Biochemist: The target is bacterial methionine--tRNA ligase: MSEAGKTEPVVPHPPTPPAAPAQAAQATIEDFQRLAFRVGIITAAADHPNADRLLVLTVDIGEGQPRQVVAGIRGSYEAASLVGKHVVVVANLKPAMLRGVESQGMVLAASDGTSLVLVSPEKPVPAGRPVK

The starting nanobody, numbered sequentially along its chain, is: QVQLVESGGGLVQAGGSLRLSCAASGFTVSSNQMRWYRQAPGKEREWVAAISGGSGRTYYADSVKGRFTISRDNAKNTVYLQMNSLKPEDTAVYYCNVHINPTKNKLINYWGQGTQVTVSA

Structural biologist: All structures and binding effects here are computed rather than measured.

Biochemist: The first design combines S52T in CDR2 with N101Q in CDR3. S52 grazes target E102, and N101 grazes target A44 and T58. In which direction does the pair push binding?

Structural biologist: Upward, by prediction, making this the current lead. T52 still only brushes E102, but Q101 hydrogen-bonds to T58, and binder R57 gains a salt bridge with E102. The added polar contacts may help, though neither substitution can be credited alone.

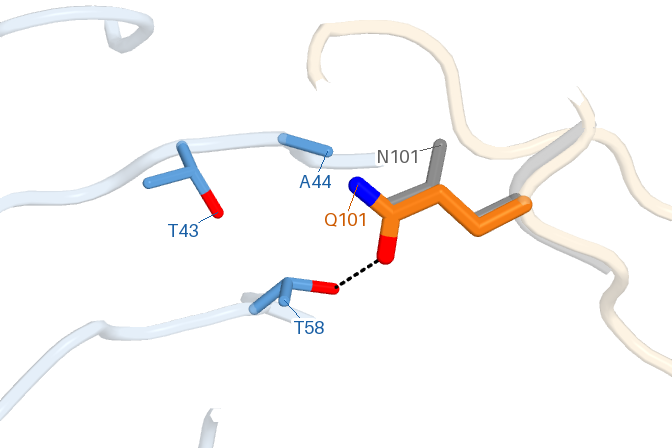
N101Q beside target T43, A44 and T58, with the old side chain gray, the new one orange and target residues blue. Dashes in these pictures mark polar contacts in a single prediction; a bond that most other predictions lack is treated as absent in the text.

Biochemist: Say we add R57W and Y59K in CDR2. R57 makes that salt bridge, while Y59 rests against target M97 and hydrogen-bonds to E102. Gain, loss, or no real change?

Structural biologist: A large predicted loss, so the lead stays. No reliable binding arrangement emerges. Replacing two partners of the E102 carboxylate at once is a plausible cause.

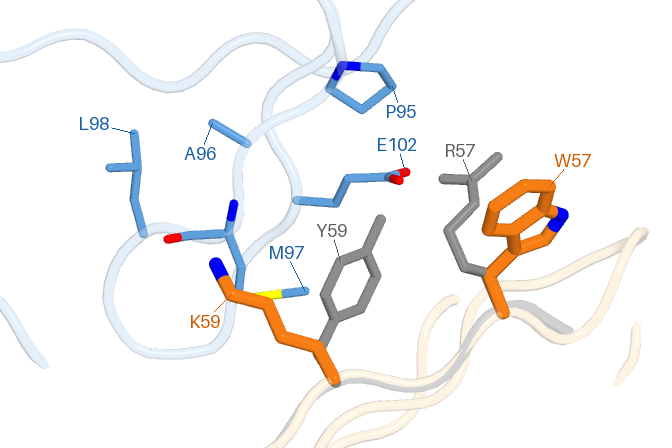
R57W and Y59K overlaid on the earlier pose, near target P95, A96, M97, L98 and E102.

Biochemist: Q33 in CDR1 hydrogen-bonds to the backbone of target E102. Is it true, as my colleague thinks, that Q33E binds more poorly than the current lead?

Structural biologist: No, it is predicted to bind far more strongly and becomes the lead. E33 keeps the backbone bond and adds one to target Q68, while binder Y59 now also presses against E102. These contacts may contribute, but they don't fully explain so large a gain with two negative charges close together.

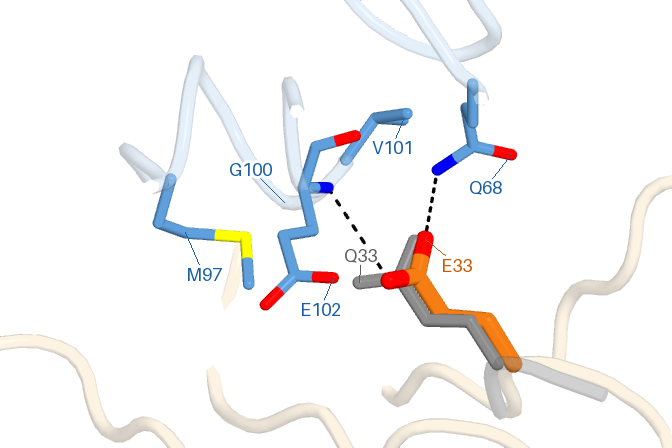
Q33E with target Q68, M97, G100, V101 and E102.

Biochemist: R35 in CDR1 hydrogen-bonds to the target's G100 backbone and lies against V101. L107 in CDR3 covers target A45, A46 and V56. Does R35G with L107V leave binding unchanged?

Structural biologist: No, predicted binding falls sharply, and both are dropped. The binder cannot be placed with confidence. Glycine removes the side chain that reaches G100, and valine may be too short for the hydrophobic patch, so either could be responsible.

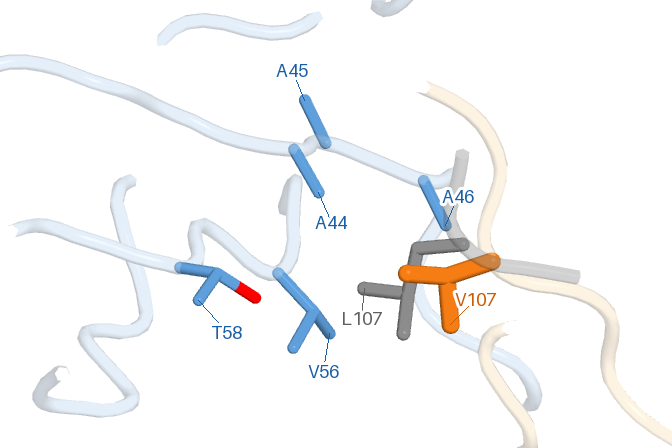
L107V with target A44, A45, A46, V56 and T58.

Biochemist: G53 in CDR2 and I100 in CDR3 have no lasting target contact, and binder K106 only skims target A44. What is your best estimate for G53R, I100V and K106E together: do they strengthen, weaken or preserve binding?

Structural biologist: They strengthen it, by this estimate, and all three join the lead. R53 lies along target Q65 and hydrogen-bonds to the P66 backbone, while binder N105 gains a bond to the target's T43 backbone. V100 and E106 engage no more than their predecessors. Arginine's long reach is an appealing explanation, but its effect isn't isolated.

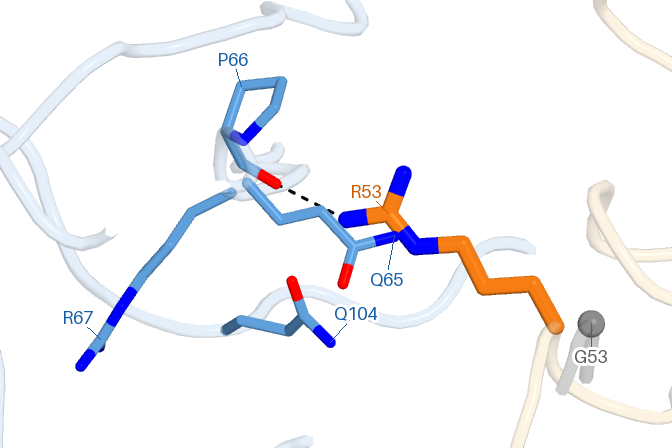
G53R with target Q65, P66, R67 and Q104.

Biochemist: In CDR3, H99 hydrogen-bonds to the target's D47 backbone and sits against P49 and V56, while K104 brushes target T43 and A44. Which way do H99R and K104R push binding?

Structural biologist: Steeply downward in the prediction, so the lead holds. There is no trustworthy complex to inspect. I suspect a long, charged arginine fits poorly where the compact histidine ring sits, although K104R may contribute.

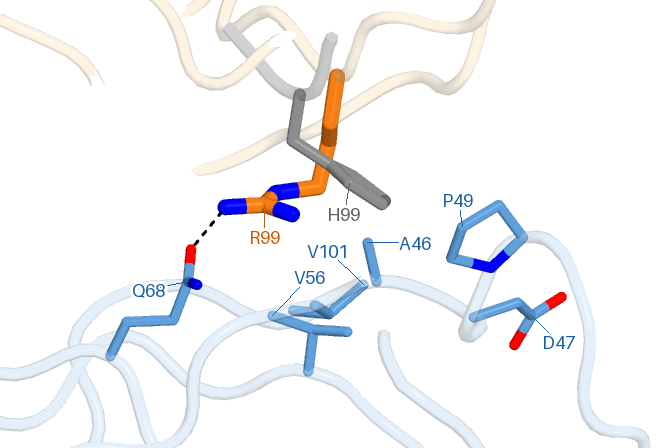
H99R with target A46, D47, P49, V56, Q68 and V101.

Biochemist: Say we engineer in R35L alone, replacing the arginine that contacts target G100 and V101. Gain, loss, or no real change?

Structural biologist: A large computed loss, and the lead keeps R35. The binder adopts a different pose, with L35 against target R99. Leucine's side chain cannot donate a hydrogen bond, which suggests that arginine's hold on the G100 backbone helps orient the binder.

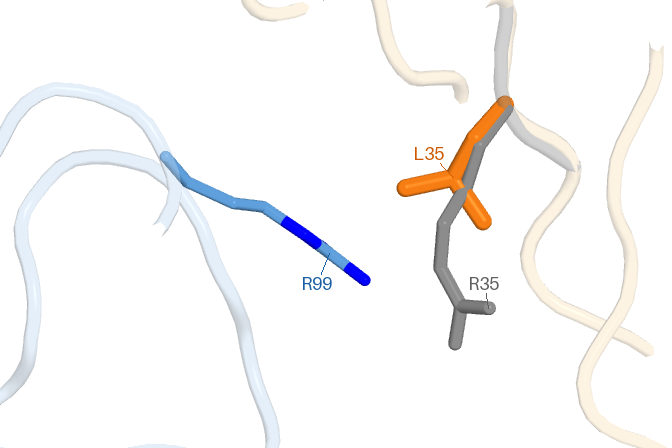
R35L near target R99, with the old binder overlaid on the new pose.

Biochemist: Now R35L comes with R57N, changing both the residue at target G100 and V101 and the salt-bridge partner of E102. My colleague expects poorer binding than the current lead. Do you agree?

Structural biologist: Yes, predicted binding is far poorer, and neither is kept. No dependable pose appears. Neutral asparagine cannot form a salt bridge, but R35L is so damaging alone that the cost of R57N remains unknown.

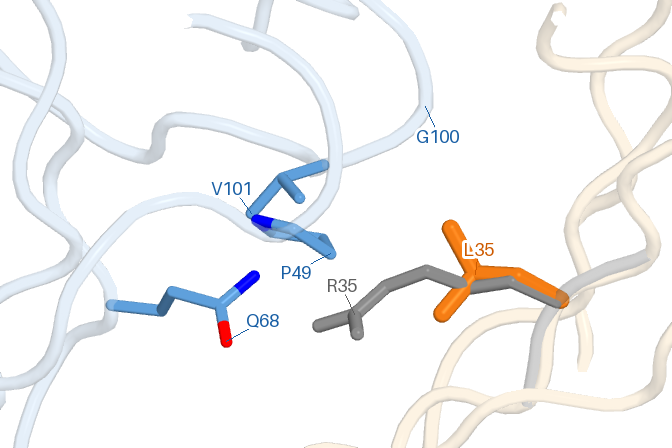
R35L overlaid on the earlier pose, with target P49, Q68, G100 and V101.

Biochemist: Binder Q101 leans on target T58 and hydrogen-bonds to it. Does Q101S leave binding unchanged?

Structural biologist: Yes, essentially unchanged in the prediction, and the lead retains Q101. The shorter serine makes no persistent target contact, so the T58 interaction appears dispensable in this design.

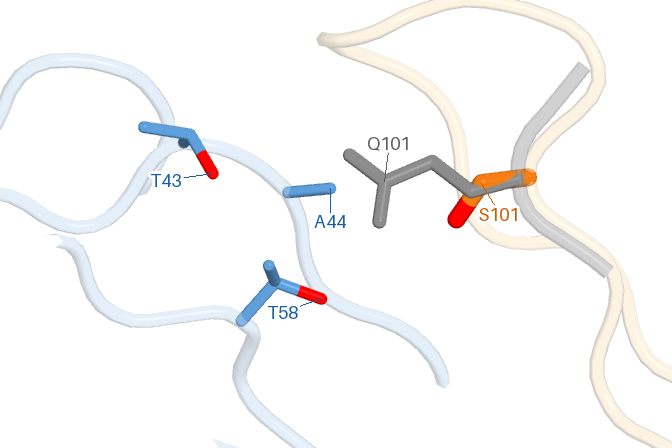
Q101S with target T43, A44 and T58.

Biochemist: Consider R35V, R53S and Y59A. R35 contacts target G100 and V101, R53 contacts target Q65 and P66, and Y59 contacts target M97 and E102. Would you estimate that the set strengthens, weakens or preserves binding?

Structural biologist: It weakens it greatly, by this estimate, and the lead stands. The binder's placement becomes uncertain. All three side chains shrink, probably giving up packing and hydrogen bonds at several sites together.

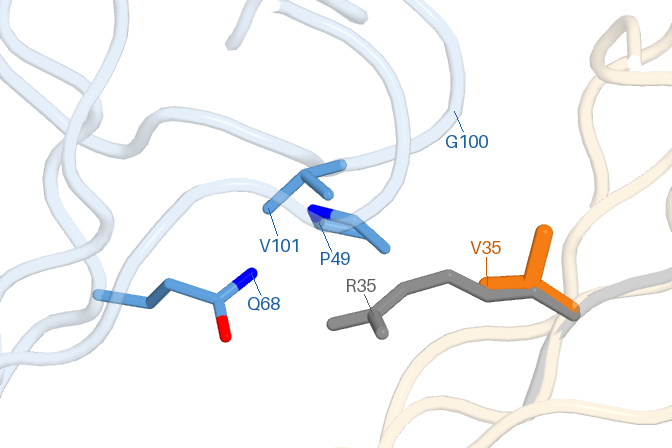
R35V overlaid on the earlier pose, with target P49, Q68, G100 and V101.

Biochemist: A50 in CDR2 makes only glancing contact with target M97 and G100. In which direction does A50T push binding?

Structural biologist: Nowhere much; predicted binding stays put, and the lead keeps alanine. T50 does nestle against M97 and hydrogen-bond to the G100 backbone. The contacts don't explain the lack of gain, though burying a polar group may cost as much as the bond returns.

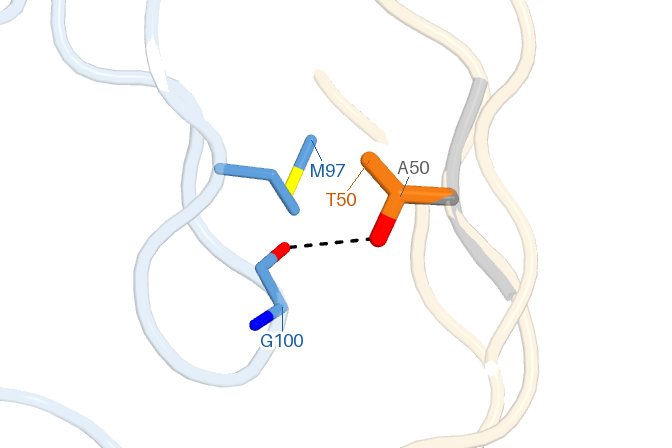
A50T with target M97 and G100.

Biochemist: Say we introduce E33F, Y59K and Q101R. E33 bonds to target Q68 and the E102 backbone, Y59 engages target M97 and E102, and Q101 engages target T58. Gain, loss, or no real change?

Structural biologist: A predicted loss, leaving the lead as it is. F33 rests against Q68 and E102, K59 keeps only M97, and R101 meets T58 and target P66. All three positions lose their hydrogen bonds. Since serine is tolerated at 101, the changes at 33 and 59 seem likelier causes.

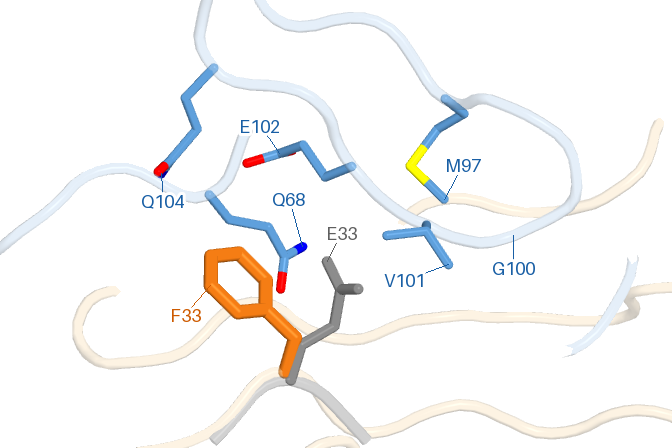
E33F with target Q68, M97, G100, V101, E102 and Q104.

Biochemist: Binder A50 grazes target M97 and G100, N105 bonds to the target's T43 backbone and touches V83, and E106 skims target A44. Is my colleague right that A50N, N105D and E106L together give poorer binding?

Structural biologist: Yes, according to the prediction, so none is carried forward. The binder's new N50 contacts M97 and the G100 backbone as threonine does, and L106 still skims A44. D105 loses the backbone bond and only brushes T43, A44 and V83. That may be the cost, since aspartate lacks asparagine's hydrogen-bond donor, but the other substitutions could matter too.

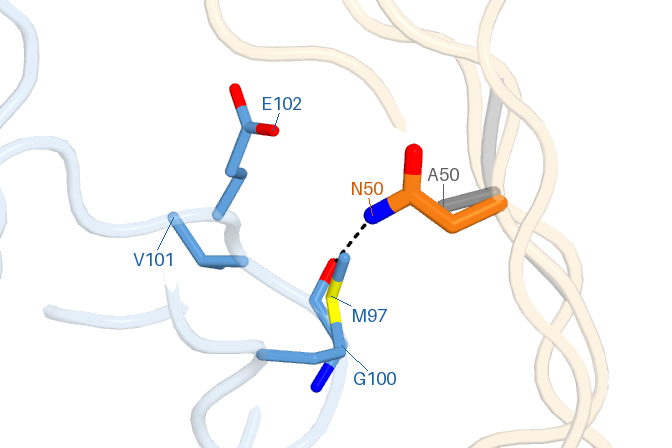
A50N with target M97, G100, V101 and E102.

Biochemist: In CDR2, T52 sits against target E102, R53 engages target Q65 and P66, and R57 pairs with E102. Do T52I, R53N and R57Y leave binding unchanged?

Structural biologist: No, modelled binding drops steeply, and the lead remains. No convincing complex forms. Losing both arginines plausibly removes the salt bridge and the reach toward P66, and isoleucine might crowd E102.

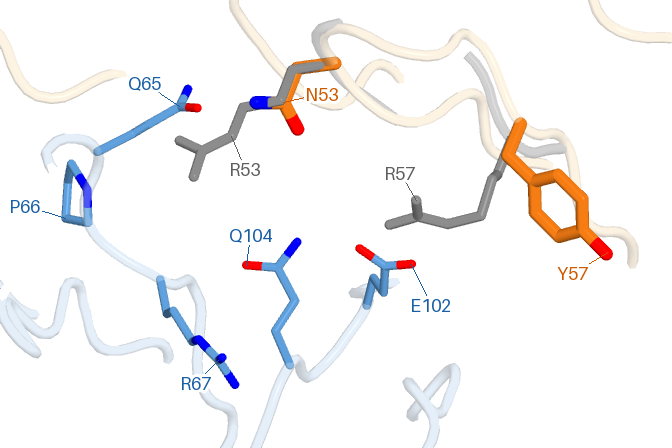
R53N and R57Y overlaid on the earlier pose, with target Q65, P66, R67, E102 and Q104.

Biochemist: E33Q and T52S restore starting residues, here alongside Q101P. E33 bonds to target Q68 and the E102 backbone, T52 touches E102, and Q101 bonds to target T58. Is your estimate stronger, weaker or preserved binding?

Structural biologist: Weaker, by this estimate, so the lead is unchanged. S52 only grazes E102 and P101 leaves T58, but Q33 keeps both hydrogen bonds. The Q68 bond therefore doesn't require glutamate. The lost charge, looser packing at 52 or proline's constraint on CDR3 could each contribute.

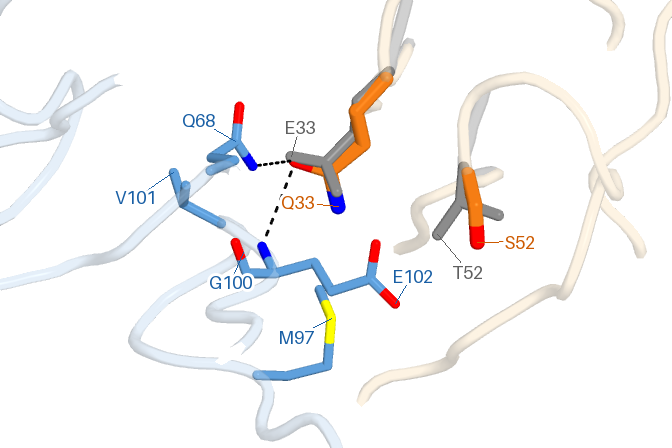
E33Q and T52S with target Q68, M97, G100, V101 and E102.

Biochemist: Which design comes out best overall?

Structural biologist: The one carrying Q33E, S52T, G53R, I100V, N101Q and K106E. It is predicted to bind far better than the start, with a confidently modelled interface. Its sequence is: QVQLVESGGGLVQAGGSLRLSCAASGFTVSSNEMRWYRQAPGKEREWVAAITRGSGRTYYADSVKGRFTISRDNAKNTVYLQMNSLKPEDTAVYYCNVHVQPTKNELINYWGQGTQVTVSA

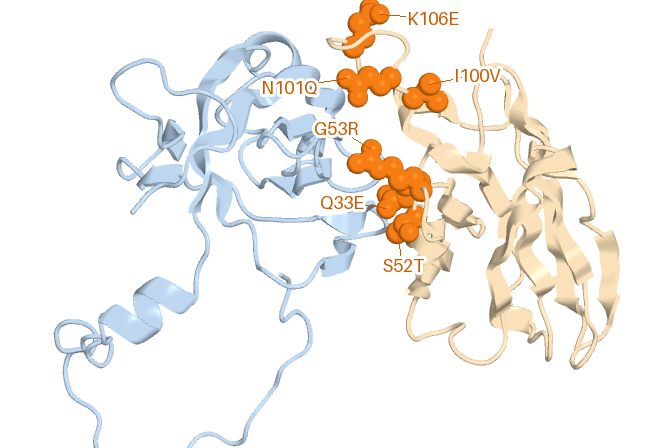
The whole final complex, with the target pale blue, the binder pale orange and side chains that differ from the start as orange spheres.

Biochemist: What does this target want from a binder?

Structural biologist: The predictions favor side chains that hydrogen-bond to its exposed backbone, with hydrophobic packing alongside. Single substitutions give the clearest evidence: glutamate at binder position 33, despite nearby target E102, and arginine at 35, reaching target G100.

Combined substitutions support, less directly, surrounding E102 with a small T52, a positive R57 and an aromatic Y59, and keeping a long R53 for target Q65 and P66. In CDR3 they favor compact H99, neutral N105 and hydrophobic L107. The framework's Y37, R45, W47 and W111 also contact the target, but are untested.

Binder positions 50 and 101 tolerate some change, and an extra hydrogen bond there need not improve predicted binding. The predictions argue most against replacing R35, or removing several partners of target E102 at once.